Q: The target is the transcriptional regulatory protein DegU from Amycolatopsis: MNNSIGSSETAARASVAVAVHSSDVMSKLGMTRLLAAERRFKLLTEASEFAAADVILLIEESVRGETLALPERIRAASPLKTPPRCVIVADDCPESLLLPAIGCGLAALLPRGEIDTGALIRTIAGVSRGAVDLPPPLQACLLAELDRVVNEVLKPRGIMLSGVSAREREVLRLLAEGCDTDEIAAELVYSRSLIKNIIREVMDRYGLRNRSHAVAYAIRRGII

The starting nanobody, numbered sequentially along its chain, is: QVQLQESGGGLVQPGGSLRLSCAASGFTFSNMLMYWVRQAPEKGLEWVSTIKGGAANTYYKDSVKGRFTVSRDNAKNTLYLQMNSLKPEDAAQYYCATTIVSYDSVHKYRGQGTQVTVSS

The predicted pose of the binder on its target:
């Protein structure tokens, strides 16, 4: 019965809306047929429907710059806090497009020639729940790029990726209230040497000359 | 040629109920993201509720959660907002809206709205 295939719209169940797109019509049709039996998915095949997507599925021979324009639009059109993530099935993604793809919501990249329907379904469902499925070379590329951004962009501007820890923030706050090392140690139930180490680490991290400078820095940067 | 027509607004007392309707035409309704926004005097547009193509996928602003229910009837191309336990702060012009993606652009549509007034 045709309406039992792809019909996962019962009022009692939330289904995963999957936008299916390819610049190649045959790839789009083939993928749509391949996924049609999965009751957990509501397939969206027309661009006008794509704002409702939970997951964006793109099928291409190679990822190109124009490939990423569509997920960018879909994500920008979402009125929700959590925009949809993207699964790309492609044989090739140029290294120069990996970070732009992540910026457009890429969560999984799968080769076309090795698609197992069950694996694809599991990947789409996992991505709808926040999972990521990136090949190891892309993972290494992302870590290398993060390292470059931290060292070449953030550090020269005095910006820390993670900021200060909660423990460091509490110590800085008590310093700003006028507490000495012993008072801070007593208040937080830490050793005196731990408090000294925390203050030294913060001052070393930001090149600060003394505790007054550390407090002023923390206030100016909104750390406290 | 997208058209959205809201109805069902009116005057109610605090604690009262209203059901807003939105008749949609000019597009394939059943798979579309539909949402309600509102505008009170001296305030900007405020998102209220969203329903995706799967009718069970509903989302609400925290201040209306539990009091408002968004629903749709795909056979009638109609979006609904059931508003219960209405408060004076719910008074606003309510708009039905959708967003249509194309390969070149994003188009946002809304109707002319329907007024909800809650007497204090």
């Amino acid at each position: 019965m045709n309406n039992s295939i792809g019909s996962s719209e019962t009022a009692a169940r939330a289904s995963v809306a999957v936008a299916v797109h390819s610049s190649d019509v045959m790839s789009k049709l083939g993928m749509t047929r391949l996924l049609a039996a999965e009751r957990r998915f509501k397939l969206l095949t027309e661009a006008s429907e794509f704002a409702a997507a939970d997951v964006i599925l793109l099928i291409e021979e190679s990822v190109r710059g124009e490939t990423l324009a569509l997920p960018e639009r879909i994500r920008a059109a979402s009125p929700l806090k959590t925009p949809p993530r993207c699964v790309i099935v492609a044989d090739d993604c140029p290294e120069s497009l990996l970070l732009p793809a992540i910026g457009c919501g890429l969560a999984a990249l799968l080769p076309r020639g090795e698609i197992d329907t069950g694996a694809l379904i599991r990947t789409i469902a996992g991505v709808s729940r926040g999972a990521v499925d990136l090949p190891p070379p892309l993972q290494a590329c992302l870590l290398a790029e993060l390292d470059r951004v931290v060292n070449e962009v953030l550090k020269p501007r005095g910006i820390m990726l993670s900021g200060v820890s909660a423990r460091e923030r509490e110590v800085l706050r008590l310093l700003a209230e006028g507490c000495d090392t012993d008072e801070i140690a007593a208040e937080l139930v830490y050793s005196r040497s731990l408090i000294k180490n925390i203050i030294r680490e913060v001052m070393d991290r930001y090149g600060l000359r003394n505790r007054s400078h550390a407090v002023a820095y923390a206030i100016r940067r909104g750390i406290i | 040629q997208v058209q959205l027509q809201e109805s069902g607004g009116g005057l109610v007392q605090p604690g009262g109920s209203l059901r807003l309707s939105c008749a949609a035409s000019g597009f394939t309704f059943s798979n579309m993201l539909m949402y309600w926004v509102r505008q009170a005097p001296e305030k900007g547009l405020e998102w209220v509720s969203t329903i995706k193509g799967g009718a069970a996928n509903t989302y609400y602003k925290d201040s209306v959660k539990g009091r408002f229910t968004v629903s749709r009837d795909n056979a009638k191309n109609t979006l609904y907002l059931q508003m219960n336990s209405l408060k004076p702060e719910d008074a606003a012009q309510y708009y039905c809206a959708t967003t249509i993606v194309s390969y070149d652009s994003v188009h946002k549509y809304r109707g002319q709205g329907t007024q909800v007034t809650v007497s204090s």

A: All structures and effects on binding discussed here are computed, not measured.

Q: What does Y59A/S105P do to the nanobody?

A: It is predicted to be strongly deleterious. Y59 in CDR2 rests against target L80, while S105 in CDR3 only grazes target R73. The variant has no reliable modelled position on the target. Alanine may uncover the leucine and proline may distort the loop, but their effects cannot be separated.

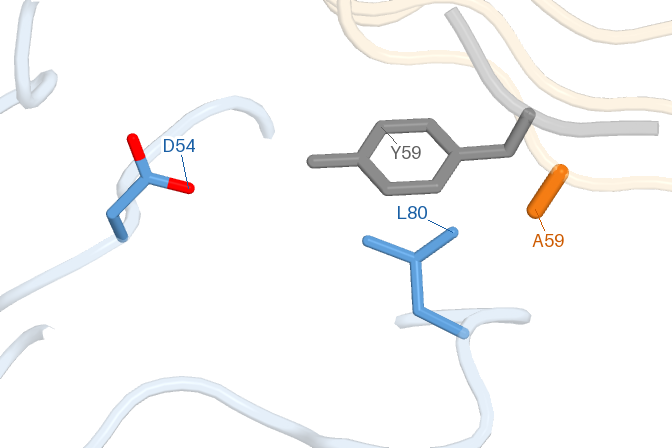
Y59A is shown near target D54 and L80, with the old side chain gray, the new one orange and target residues blue. Dashes in these pictures mark polar contacts in a single prediction; only those that persist from model to model count as bonds in the text.

Q: What about Y59T/V106N?

A: Computed binding goes down, so the starting design remains the template for further changes. Binder V106 lies against target R73 and A77. The variant's placement is uncertain, but threonine and asparagine plausibly offer less nonpolar surface than the ring and valine they replace.

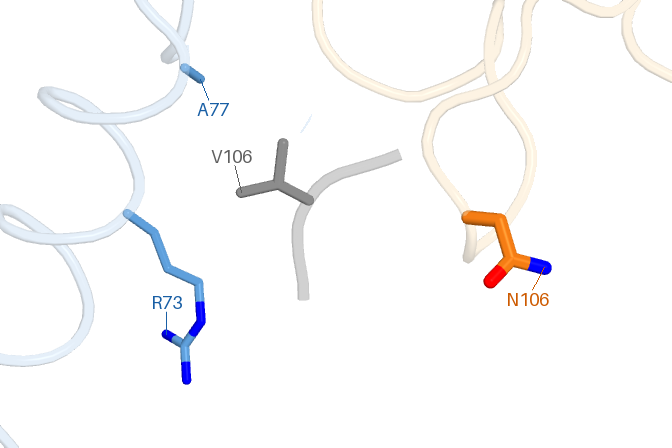
V106N is overlaid on the earlier design's pose, beside target R73 and A77.

Q: How does K52R/V101A fare?

A: Computed binding falls sharply. Binder K52 touches target A52, hydrogen-bonds to the A53 backbone and forms a salt bridge with D54. Binder V101 nestles against target A51 and I74. No dependable pose emerges for the variant. Arginine keeps the charge but may fit poorly, and alanine may leave a gap.

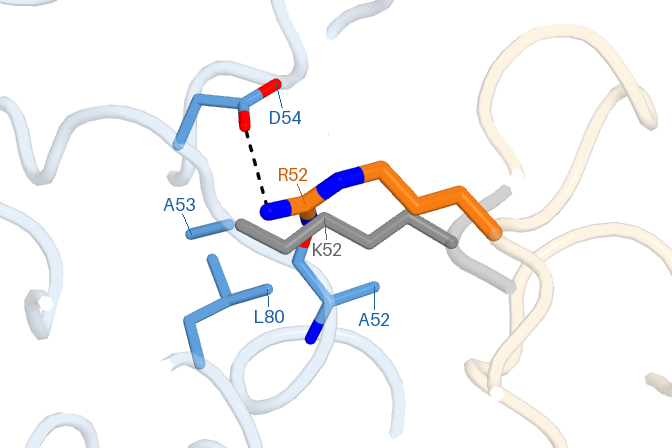
K52R is shown with target A52, A53, D54 and L80.

Q: And L33F/N57M?

A: The pair is predicted to be deleterious. In CDR1, F33 keeps leucine's contacts with target A52 and P79 but trades A51 for L80. In CDR2, M57 loses asparagine's hydrogen bond to the target S15 backbone. The binder shifts, perhaps to accommodate the ring, and its K52 loses the bond to target A53.

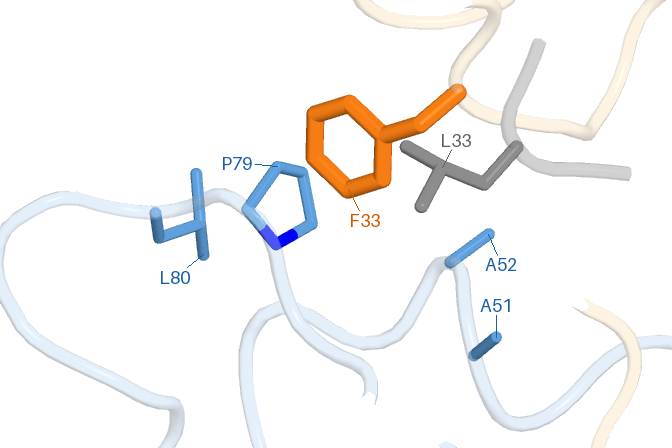
L33F appears among target A51, A52, P79 and L80.

Q: What happens with N57K alone?

A: Computed binding goes up, and this variant becomes the template. Lysine preserves the hydrogen bond to target S15 and adds a salt bridge with target D54, probably because its long, positive side chain can reach both. Binder A55 also settles against S15.

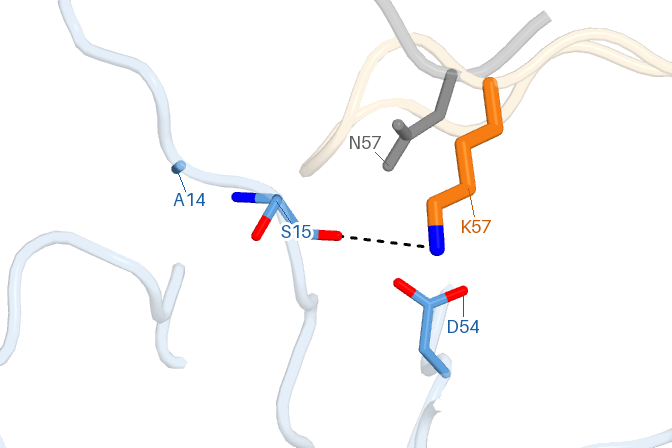
N57K is shown beside target A14, S15 and D54.

Q: What does G54R/D104I do on that template?

A: It is predicted to be strongly deleterious. Binder G54 sits at the edge of target A14, A17 and K42, and binder D104 just brushes target R73. The variant cannot be placed with confidence. Arginine might be repelled by K42, while isoleucine removes a negative charge near R73.

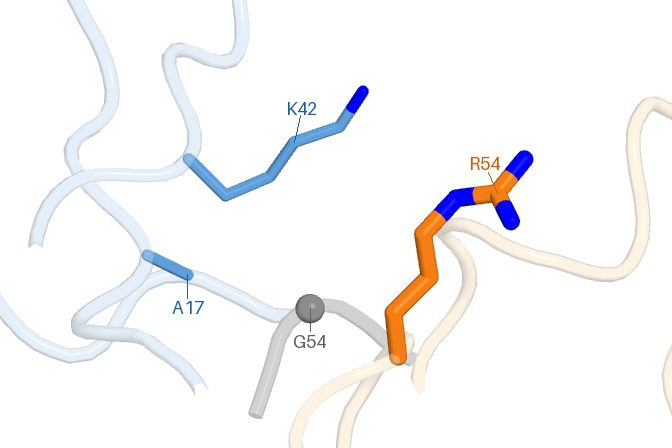
G54R is drawn with target A17 and K42.

Q: And K52T by itself?

A: Computed binding drops steeply, with no trustworthy pose. This single change isolates the importance of binder K52. Threonine is uncharged, so it cannot keep the salt bridge with target D54, and it is probably too short to reach the target A53 backbone.

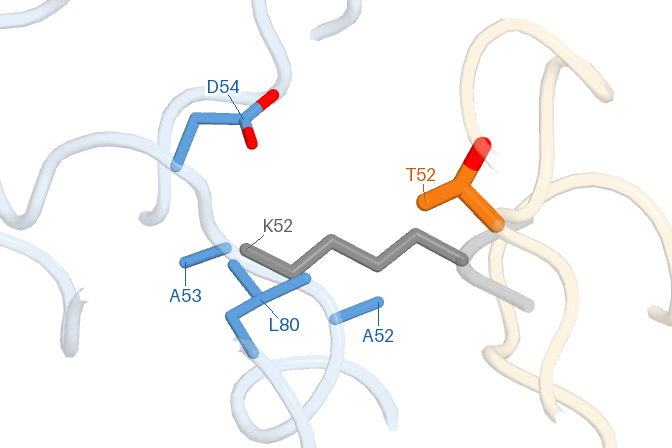
K52T is shown near target A52, A53, D54 and L80.

Q: How about A55L/D104E?

A: This variant is predicted to be beneficial, and both changes enter the template. Where binder A55 met only target S15, leucine spreads across A14, S15, V16, A17 and K42. Binder E104, like aspartate, hardly reaches target R73. In CDR1, Y35 gains contact with target P79 while residues 31 to 33 lose some packing. Leucine's broader coverage is the likelier cause, though it is not isolated.

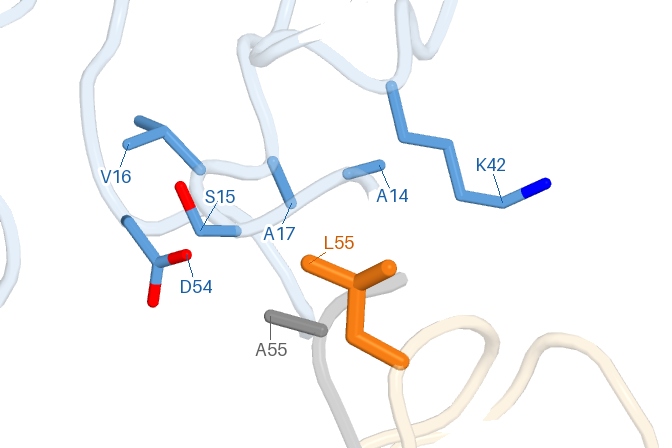
A55L appears with target A14 through A17, K42 and D54.

Q: What is the effect of Y35M/K52I?

A: Computed binding goes far down. Binder M35 loses tyrosine's contact with target P79. Binder I52 touches target A52 and P79 but gives up lysine's hydrogen bond and salt bridge. The pose moves, taking binder W47 off target P79 and binder T50 off target L80. Nonpolar contact seems a poor substitute for lysine's polar bonds.

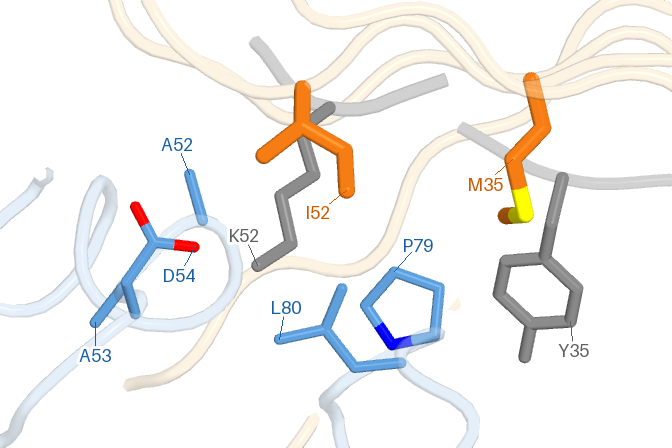
Y35M/K52I is shown with target A52, A53, D54, P79 and L80.

Q: And E104V/K108Y, in CDR3?

A: The prediction is deleterious. Binder residue 104 still only skims target R73, and residue 108 goes from grazing target A76 to grazing A76 and A77. Binder L33 even regains target A52, so the contacts do not explain the decline.

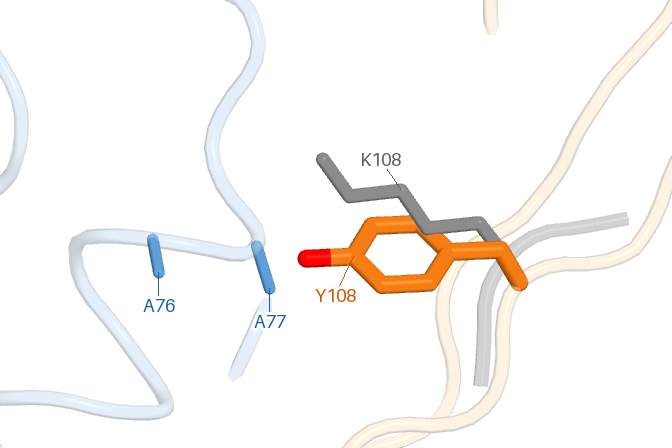
K108Y is drawn beside target A76 and A77.

Q: What comes of N31D/K52L?

A: There is a large fall in computed binding. In the template, N31 hydrogen-bonds to target E49, which an aspartate could repel, and leucine cannot reproduce the salt bridge from binder K52 to target D54. Both explanations are inferences, since the variant's pose is unresolved.

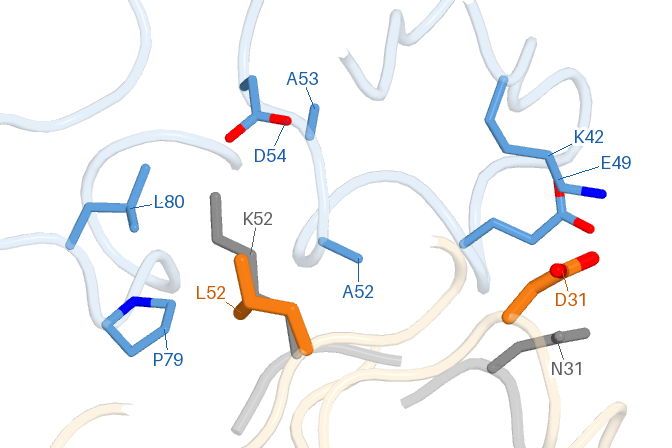
N31D/K52L is shown with target residues including K42, E49, A52 and D54.

Q: What does M32Q/G54F do?

A: Computed binding rises, and the template takes both changes. Binder residue 32 switches from leaning on target S48 to hydrogen-bonding with its backbone. Binder G54 scarcely reached target K42, whereas phenylalanine lies against K42, L44, E49 and A52. The ring probably fills unused space, suggesting that bulk alone was not arginine's problem here. Binder N31 loses its packing with target E49. Either change, or both, could supply the gain.

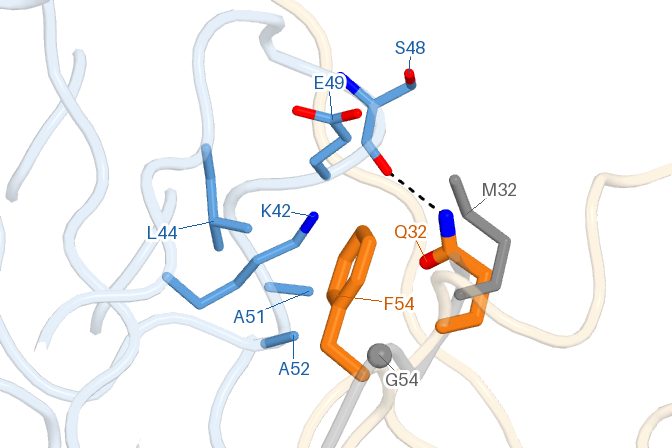
M32Q/G54F appears among target K42, L44, S48, E49, A51 and A52.

Q: How does L55Y compare?

A: It is predicted to be deleterious. Tyrosine retains target A14, S15 and A17 but exchanges V16 for K42, and binder K57 loses its packing against target D54. Branched leucine seems to fit this stretch better than a longer, flat ring.

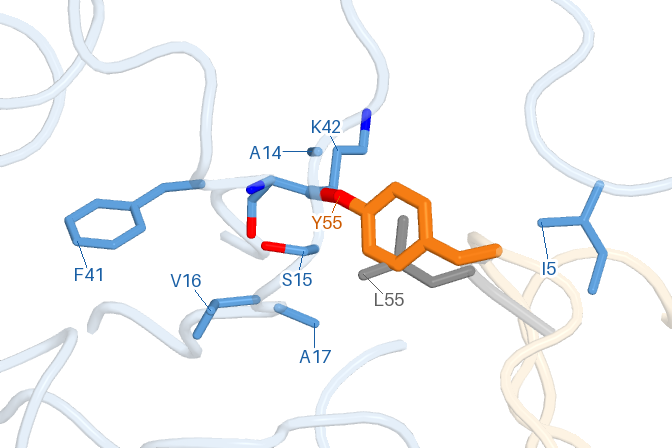
L55Y is shown with target residues including A14 through A17 and K42.

Q: And Y35A/L55N?

A: Computed binding goes down markedly. Binder A35 no longer reaches target P79, and polar N55 only brushes A14 and S15 of the target stretch that leucine covered. The binder shifts, gaining some contacts elsewhere but pulling its framework W47 away from target P79 and L80. Thinning two packing patches at once is a plausible cause.

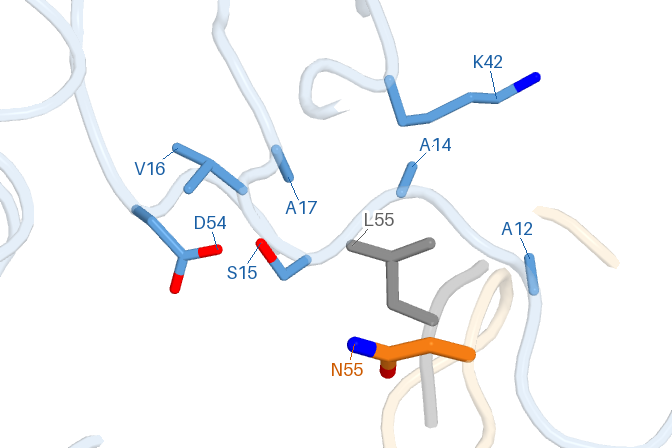
L55N is drawn near target A12, A14 through A17, K42 and D54.

Q: What about N31S/A56L?

A: The pair is predicted to be neutral, and the template stays as it is. Binder residue 31 only skirts target S48, E49 and A52 with either side chain, and residue 56 makes no lasting target contact before or after. Both appear peripheral in this template.

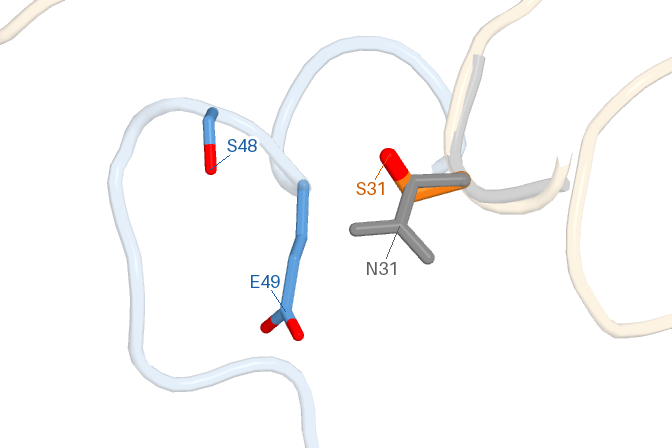
N31S is shown beside target S48 and E49.

Q: What happens with F54M/Y59H?

A: Computed binding declines. Binder M54 keeps target L44, E49 and A52 but loses K42. Binder H59 still meets target L80, as tyrosine did, while binder K52 loses its contact with target A52. The smaller side chains may fill these sites less completely, though neither is tested alone.

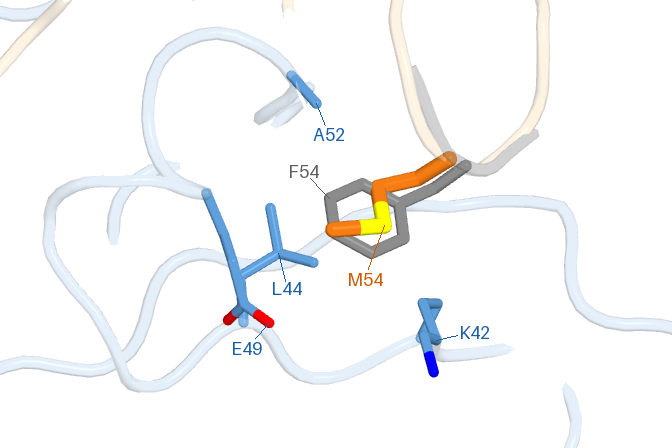
F54M appears with target K42, L44, E49 and A52.

Q: Which design comes out best overall?

A: The template carrying M32Q/G54F/A55L/N57K/D104E does, with predicted binding far above the start and a confidently modelled interface.

Its sequence is: QVQLQESGGGLVQPGGSLRLSCAASGFTFSNQLMYWVRQAPEKGLEWVSTIKGFLAKTYYKDSVKGRFTVSRDNAKNTLYLQMNSLKPEDAAQYYCATTIVSYESVHKYRGQGTQVTVSS

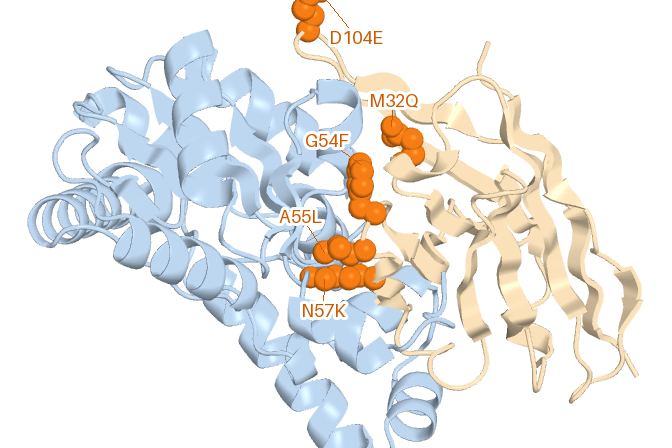
The whole final complex is shown with the target pale blue, the binder pale orange and side chains that differ from the start as orange spheres.

Q: What does this target want from a binder?

A: The predictions favor a CDR2 that combines positive charge with well-fitted nonpolar groups: lysines at 52 and 57 for target D54, phenylalanine at 54 against target K42, L44, E49 and A52, and leucine at 55 along target A14 to A17.

Around these, binder L33, Y35, W47, T50 and Y59 cover the target's P79 and L80 loop, and polar Q32 bonds to the target S48 backbone. In CDR3, V101 meets target A51 and I74, and T99 and V106 meet target A77. Binder Y103, never varied, lies among target H21, A47, F50 and L70 and hydrogen-bonds to K28.

The predictions argue most clearly against replacing binder K52, and also against tyrosine at 55. On the weaker evidence of paired changes, they discourage arginine at 54, asparagine at 55, phenylalanine at 33, a nonpolar residue at 104, and giving up the tyrosines at 35 and 59 or the valines at 101 and 106.